Substitution trials on a minibinder against a YdhG-like domain-containing protein

The target was a YdhG-like domain-containing protein from the Terrabacteria group.

Target sequence: MEVTSKDIQAFLMTVEDKRKDDVLTLINMGKRLTKKEPKMWGTMVGFGKVHYRYKTGHEGDMFLFGFANRKQALTLYMSYDINQFDELKGLGTYKTGKGCLYIKKLSDINLDVLEKLIVKATNQLKNSDMITVVE

Starting minibinder sequence: KPKLLPILSLEIKFETEDYIGYDIQNFVFDDDDYTEEEKKKAAEEEAKKFSKKYGIDASYSIDEEDVVSIYLYKKK

Folding the sequences together gives this model.
């Protein structure tokens, strides 16, 4: 499936110069931590694939870890409740939302802590009864 | 017209005095440049799709960071 490589190149062309290094850092981190190539999920870059199926019968596919280059911040997705993780205490300067971690620039962040957070959050997802790892 | 992109969420049961329900799907918008009216209309339409699909009342919220949450709920 080489279409995702062209889609990633096209995405990278849209990233403003001041963010290119940070975006490349996140891509390389995602590849290393998930051992998956990045793919585009709309305007989001995603790594891995899971299938979720809830008691209501609602189901779908999603990436395991991903991010978006949003106007206000780089936005990372790794958990439905990011605030549960103690690793946030040492992460640096960020903002959290519902299932989102907002980072204006990676120089504000302790990258070793971010890696630990991503690994811990994604392992929690893999262990959920409602989640099946697909890729 | 705004496009909603699903993000990972797990079904989270909630219960109030009058209702039992689920926070079942979160979305973000595909772009940053929509008006508040456009965002609300898109979220409302999405909730209606969920309600039709599952045969349960649905509602939505949009937080300060423009994350849309869809809730399915029924009266106790």
């Amino acid at each position: 499936m080489e279409v995702t490589s062209k889609d990633i190149q096209a995405f990278l062309m849209t990233v403003e110069d001041k963010r290119k290094d940070d975006v490349l850092t996140l891509i390389n981190m995602g590849k290393r931590l998930t051992k998956k190539e990045p793919k585009m999920w709309g305007t989001m870059v995603g790594f891995g694939k899971v299938h979720y199926r809830y008691k209501t019968g609602h189901e779908g596919d999603m990436f395991l870890f991903g991010f978006a280059n949003r106007k206000q911040a780089l936005t990372l997705y790794m958990s439905y409740d990011i605030n549960q993780f103690d690793e946030l205490k040492g992460l640096g300067t960020y903002k959290t939302g519902k299932g989102c971690l907002y980072i204006k620039k990676l120089s504000d962040i302790n990258l070793d802590v971010l890696e630990k957070l991503i690994v811990k959050a994604t392992n929690q997802l893999k262990n959920s009864d409602m989640i099946t790892v697909v890729e | 017209k705004p496009k909603l992109l699903p993000i990972l969420s797990l079904e989270i049961k909630f219960e109030t005095e009058d209702y039992i329900g689920y926070d079942i799907q979160n979305f973000v918008f595909d772009d940053d440049d929509y008006t508040e009216e456009e965002k609300k209309k898109a979220a409302e339409e999405e909730a209606k799709k969920f309600s039709k699909k599952y045969g349960i009342d649905a509602s939505y919220s949009i937080d300060e960071e423009d994350v849309v949450s869809i809730y399915l709920y029924k009266k106790k």

All structures and substitution effects were predicted by computation, and none was measured by experiment.

Trial 1. The Glu11Phe/Gln25Asn variant's predicted affinity for the target was far lower than that of the starting sequence, the initial parent. Binder loop residue Glu11 had hydrogen-bonded to target Thr56 and the Lys55 and Thr56 backbone. Phe11 could only pack, against target Tyr54, Lys55 and Met130. On binder strand 3, the shorter Asn25 kept Gln25's hydrogen bond to target His58 but lost that to Tyr52. Either polar loss could have contributed.

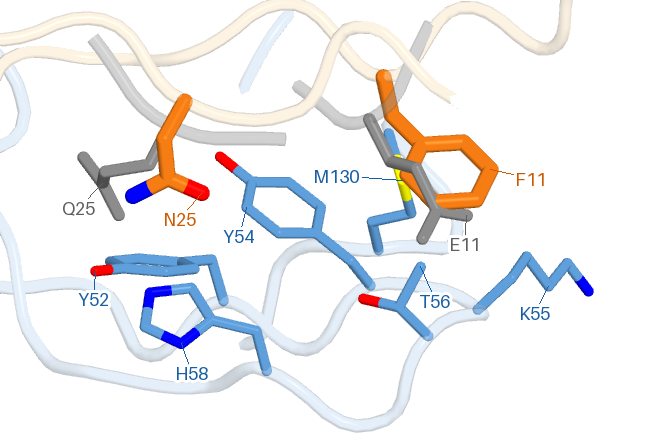
Glu11Phe and Gln25Asn near target Tyr52, Lys55, Thr56 and His58, with old side chains gray, new ones orange and target residues blue. These views use one predicted model apiece and draw its polar contacts as dashes; the text counts only contacts that most of the models share.

Trial 2. Against the target, the Gln25Arg/Phe29Ile variant was predicted to perform far worse than the parent sequence. Arg25 rested against target His58 without Gln25's hydrogen bonds to Tyr52 and His58. Farther along the binder strand, Ile29 preserved the backbone bond to target Arg70. This made loss of the glutamine amide the likelier cause, though it was not tested alone.

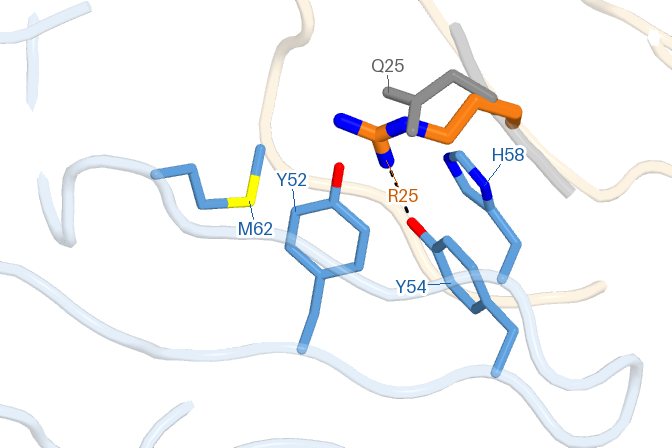
Gln25Arg with target Tyr52, Tyr54, His58 and Met62.

Trial 3. Glu11Leu and Tyr22Glu, within the binding region, disfavored predicted binding. Leu11 touched target Met130 but gave up the glutamate's hydrogen bonds. Glu22, on binder strand 3, lay against target Thr56 as the tyrosine had. The salt bridge from binder Asp23 to target Lys98 also disappeared, so the cost may have extended beyond position 11.

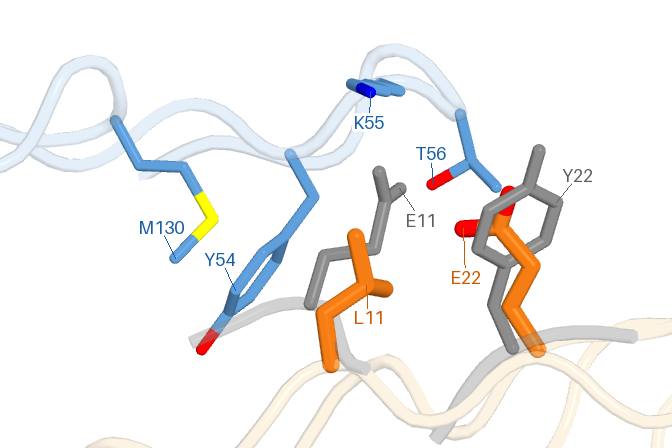
Glu11Leu and Tyr22Glu with target Tyr54, Lys55, Thr56 and Met130.

Trial 4. Following Ile7Val, Glu11Phe and Asp30His, the modelled complex was far less stable. Among these binder loop residues, Ile7 had packed against target Tyr77, Glu11 had hydrogen-bonded to target Lys55 and Thr56, and the Asp30 backbone had bonded to target Thr43. The variant could not be placed reliably, leaving no new contacts to interpret.

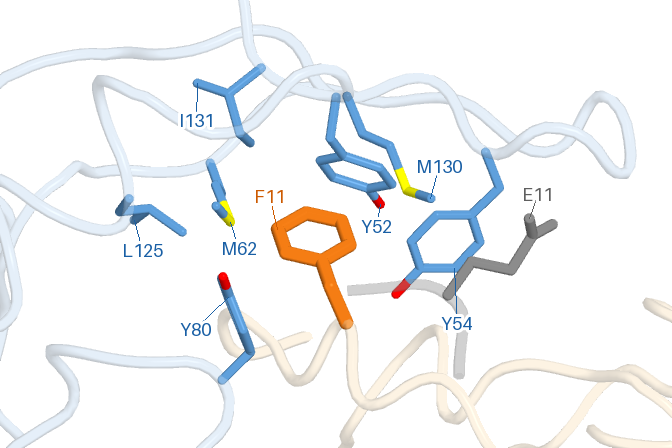
Glu11Phe with target Tyr52, Tyr54, Tyr80 and Met130.

Trial 5. With Ile12Ala and Tyr54Glu in the binder, computed affinity was lower than that of the parent sequence. Binder Tyr54, on helix 1, had both packed against and hydrogen-bonded to target His58, whereas glutamate only grazed Thr56 and His58. Binder Glu65 also lost its salt bridge to target Lys95. Position 12 had no lasting contact in either form, so removal of the tyrosine probably mattered more.

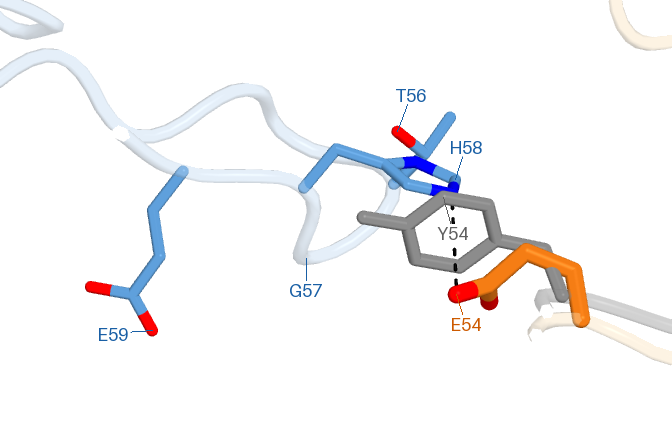
Binder Tyr54Glu with target Thr56, Gly57, His58 and Glu59.

Trial 6. The Ile7Leu/Glu11Met/Phe29Tyr variant performed worse against the target than the parent sequence in the predictions. Leu7 still met target Tyr77, and Tyr29 retained the backbone bond to target Arg70. Met11 kept the packing against target Tyr54 and Thr56 but none of the hydrogen bonds, again suggesting that packing alone was insufficient at this position.

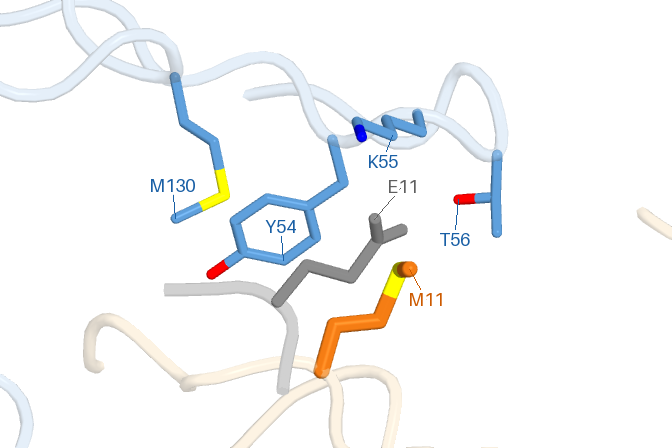
Glu11Met with target Tyr54, Lys55, Thr56 and Met130.

Trial 7. Leu8Trp together with Ile12Glu favored predicted binding to the target. Binder loop residue Leu8 had contacted only target Leu125. Trp8 also reached target Val50, Met62, Phe63, Met78, Ser79 and Ile131, and hydrogen-bonded to the Phe63 backbone. The indole apparently filled a largely hydrophobic pocket while supplying a hydrogen-bond donor, which may have outweighed losses such as binder Asp23's salt bridge to target Lys98. Glu12, on strand 2, made no persistent contact, though its contribution was not separated. Both substitutions entered the parent sequence.

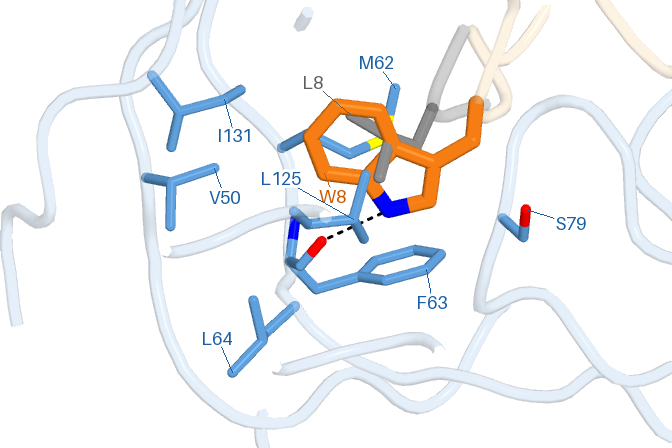
Leu8Trp with target Val50, Met62, Phe63, Leu125 and Ile131.

Trial 8. After Trp8Glu and Glu11Val, the complex was predicted to be much less stable, and no dependable binding geometry emerged. A carboxylate would presumably be costly to bury in the nonpolar pocket that had held Trp8, and valine could not reproduce Glu11's side-chain hydrogen bond to target Thr56.

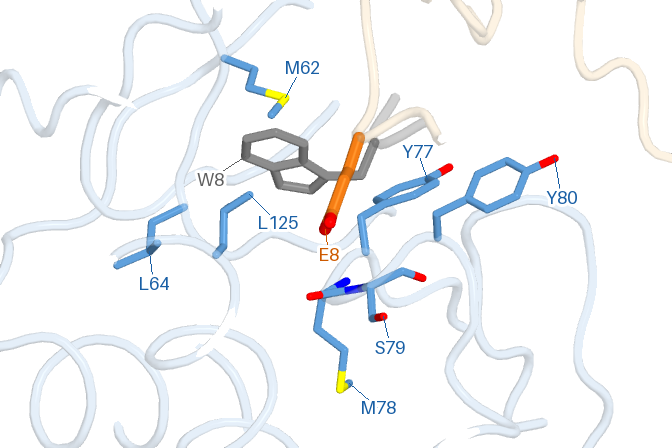
Trp8Glu with target Met62, Tyr77, Met78 and Leu125.

Trial 9. The Leu10Gly/Asp23Tyr/Val28Thr variant's predicted affinity, compared with that of the parent sequence, was higher. In the binder loop, Gly10 exchanged leucine's packing against target Tyr80 for a backbone hydrogen bond to target Tyr54, perhaps helped by glycine's flexibility. On strand 3, Val28 had only brushed the target, whereas the similarly sized but polar Thr28 hydrogen-bonded to target Arg70. Position 23 had no regular partner before or after. Binder Ile7 and Trp8 gained packing against target Met44 and Tyr77, respectively. All three substitutions were carried forward, their individual effects unresolved.

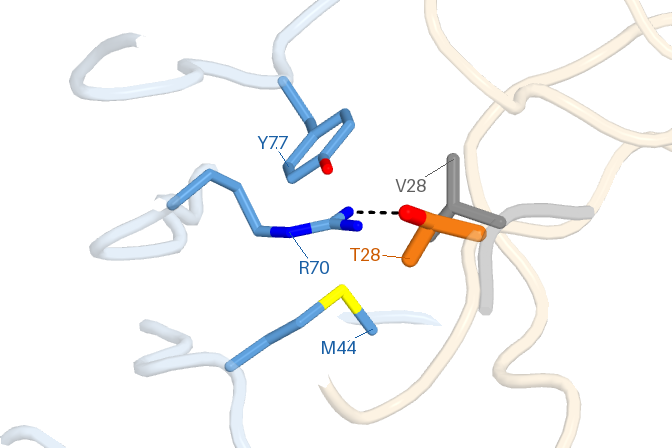
Val28Thr with target Met44, Arg70 and Tyr77.

Trial 10. Against the target, the Ser9Asn/Tyr22Ala variant was computed to perform worse than the parent sequence. Binder loop residue Asn9 gained a backbone hydrogen bond to target Tyr54, which Ser9 had scarcely contacted. Ala22, however, hardly reached target Thr56, where the tyrosine had packed. That lost packing may have cost more than the new bond returned.

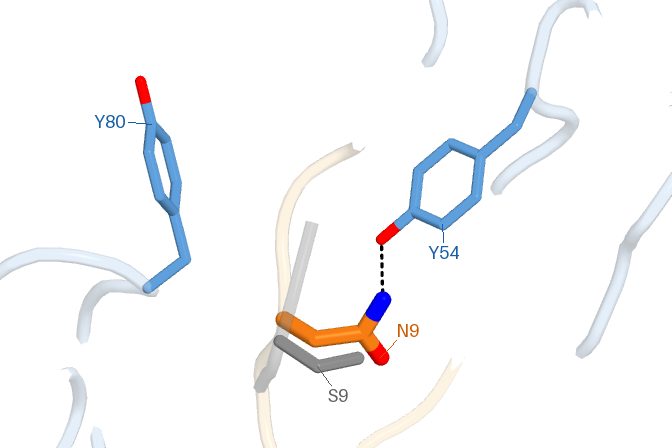
Ser9Asn with target Tyr54 and Tyr80.

Trial 11. Leu5Trp, Glu11Phe and Asn26Asp within the binding region disfavored modelled binding. On binder strand 1, Trp5 kept Leu5's contact with target Gly42 but traded Met1 and Met44 for Trp41. Phe11 lost the hydrogen bond to target Thr56 and the packing against target Tyr54. Asp26 came marginally within reach of target Lys98. The decline matched earlier Glu11 replacements, although the other substitutions could have contributed.

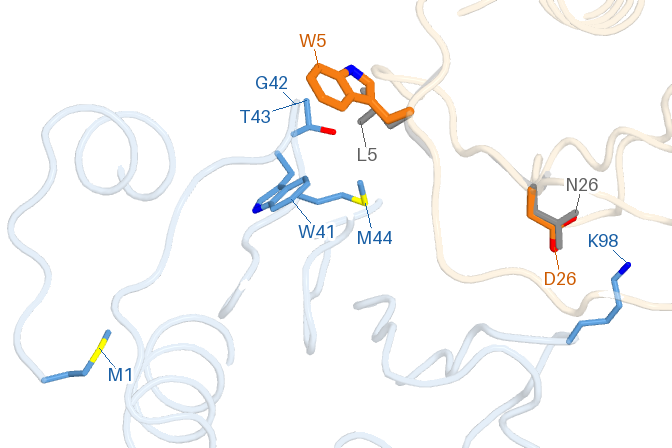
Leu5Trp and Asn26Asp with target Met1, Trp41, Gly42, Met44 and Lys98.

Trial 12. Following Trp8Ile and Phe50Leu, the predicted complex was far less stable. Ile8 still occupied the pocket but lost target Val50 and Ile131, and had no side-chain donor for the Phe63 backbone. On binder helix 1, Leu50 made only glancing contact with target His58, against which Phe50 had packed. Smaller aliphatic side chains appeared to be poor replacements for one or both aromatics.

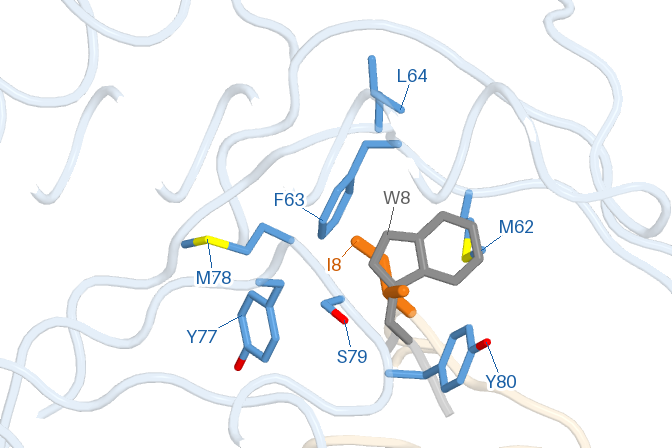
Trp8Ile with target Met62, Phe63, Tyr77, Met78 and Tyr80.

Trial 13. The Ser9Val/Gly10Ile variant's expected affinity was lower than that of the parent sequence. Val9 packed against target Tyr54 and took over the backbone bond to it, while Ile10 lay against target Asp81. Nearby, binder Trp8 gained target Tyr52 but lost Met78 and Phe63, including the hydrogen bond. The β-branched residues may have reshaped the loop and shifted the indole.

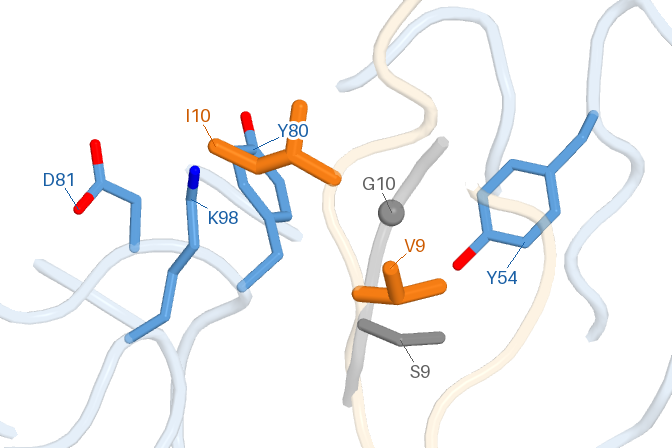
Gly10Ile and Ser9Val with target Tyr54, Tyr80, Asp81 and Lys98.

Trial 14. In the predictions, the Ile24His/Asp63Gln variant performed worse than the parent sequence. Ile24, on binder strand 3, had packed against target His58, whereas His24 merely skimmed target Tyr54. Binder position 63, on strand 4, had no consistent contact either way. Binder Thr28 also lost its bond to target Arg70, and Trp8 its packing against target Phe63, suggesting a wider disturbance of the fit.

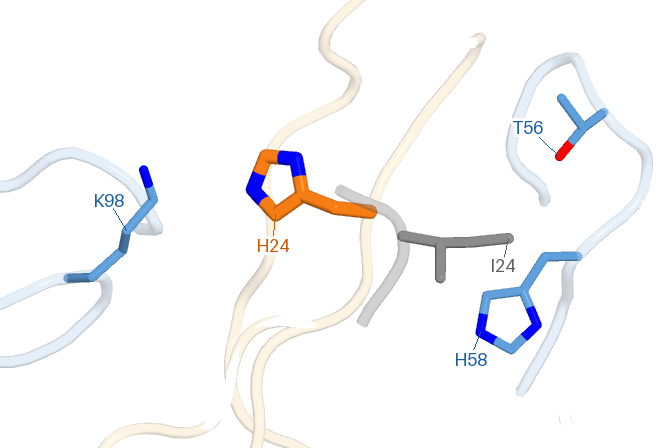
Ile24His with target Thr56, His58 and Lys98.

Trial 15. Asn26Asp and Phe29Tyr, both on binder strand 3, favored predicted binding. Asp26 lightly touched target Lys98, where Asn26 had made no sustained contact, and Tyr29, like Phe29, only grazed target Arg70. These direct contacts did not explain the gain, although attraction between aspartate and lysine was plausible. Elsewhere, binder Trp8 added packing against target Tyr52, and the Ser9 backbone bonded to target Lys98. Both substitutions were kept. Their presence in trials 11 and 6, respectively, suggested that accompanying changes could have caused those declines.

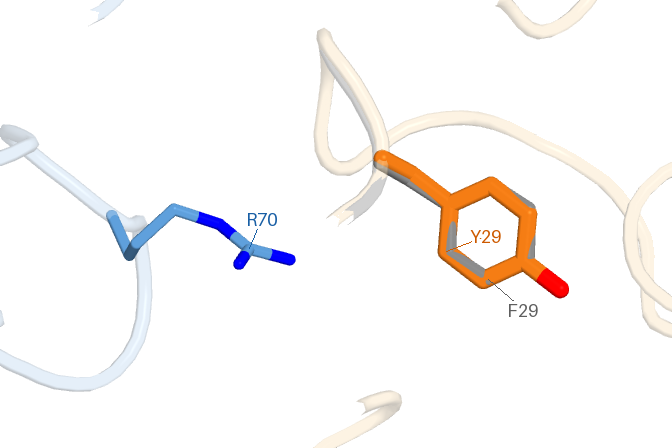
Phe29Tyr with target Arg70.

Trial 16. Following Leu4Glu, Asp33Gln and Glu65Lys, the modelled complex was much less stable, with no trustworthy placement of the binder. Leu4 had lacked a steady partner, but binder loop residues Asp33 and Glu65 had formed salt bridges with target Lys71 and Lys95, respectively. Neutralizing one charge and reversing the other probably removed attraction and introduced repulsion.

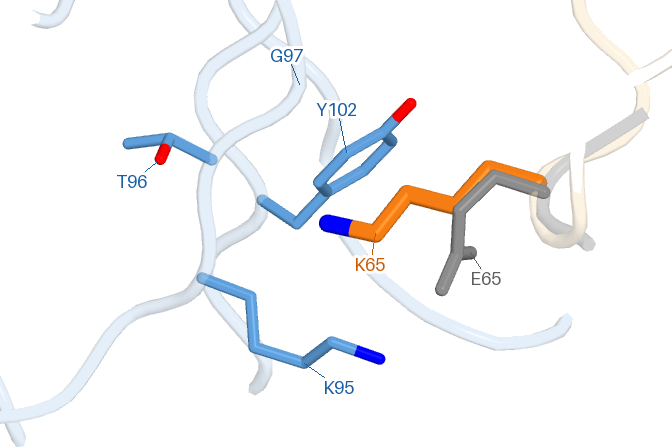
Glu65Lys laid onto the parent sequence's pose, with target Lys95, Thr96, Gly97 and Tyr102.

The best design came from trial 15 and was predicted to bind far better than the starting sequence. It carried Leu8Trp, Leu10Gly, Ile12Glu, Asp23Tyr, Asn26Asp, Val28Thr and Phe29Tyr.

Final sequence: KPKLLPIWSGEEKFETEDYIGYYIQDFTYDDDDYTEEEKKKAAEEEAKKFSKKYGIDASYSIDEEDVVSIYLYKKK

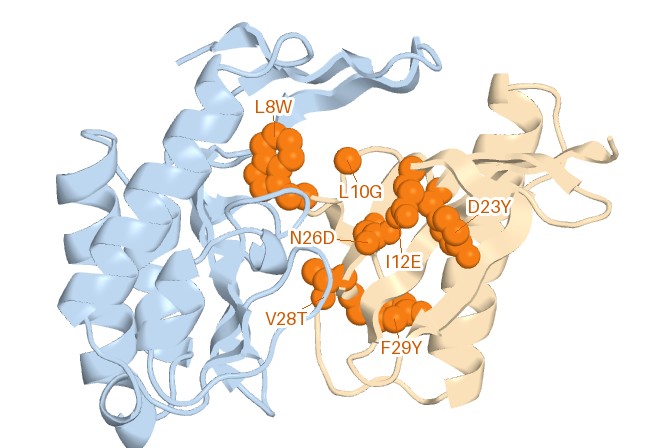
The whole final complex, with the target pale blue, the binder pale orange and side chains that differ from the start as orange spheres.

Because substitutions were always combined, preferences at single positions remained inferences. The predictions favored tryptophan at binder position 8, filling the target's hydrophobic pocket and bonding to its Phe63 backbone. Around it they favored aliphatic Leu5 and Ile7, small Ser9 and Gly10, and Glu11 hydrogen-bonded to target Thr56, with binder Tyr22 packed alongside. Target His58 was best served by packing from binder Ile24, Phe50 and Tyr54, and by Gln25, whose amide also reached target Tyr52.

The target's basic residues were matched with polar or acidic binder partners: Thr28 and Asp32 for Arg70, Asp33 for Lys71, Glu65 for Lys95, and Glu12, salt-bridged in the final model, for Lys98. The predictions disfavored variants with a smaller or charged residue at binder position 8, β-branched residues at 9 and 10, a nonpolar residue at 11, a shorter or basic residue at 25, reduced packing around target His58, or loss of the acids at 33 and 65.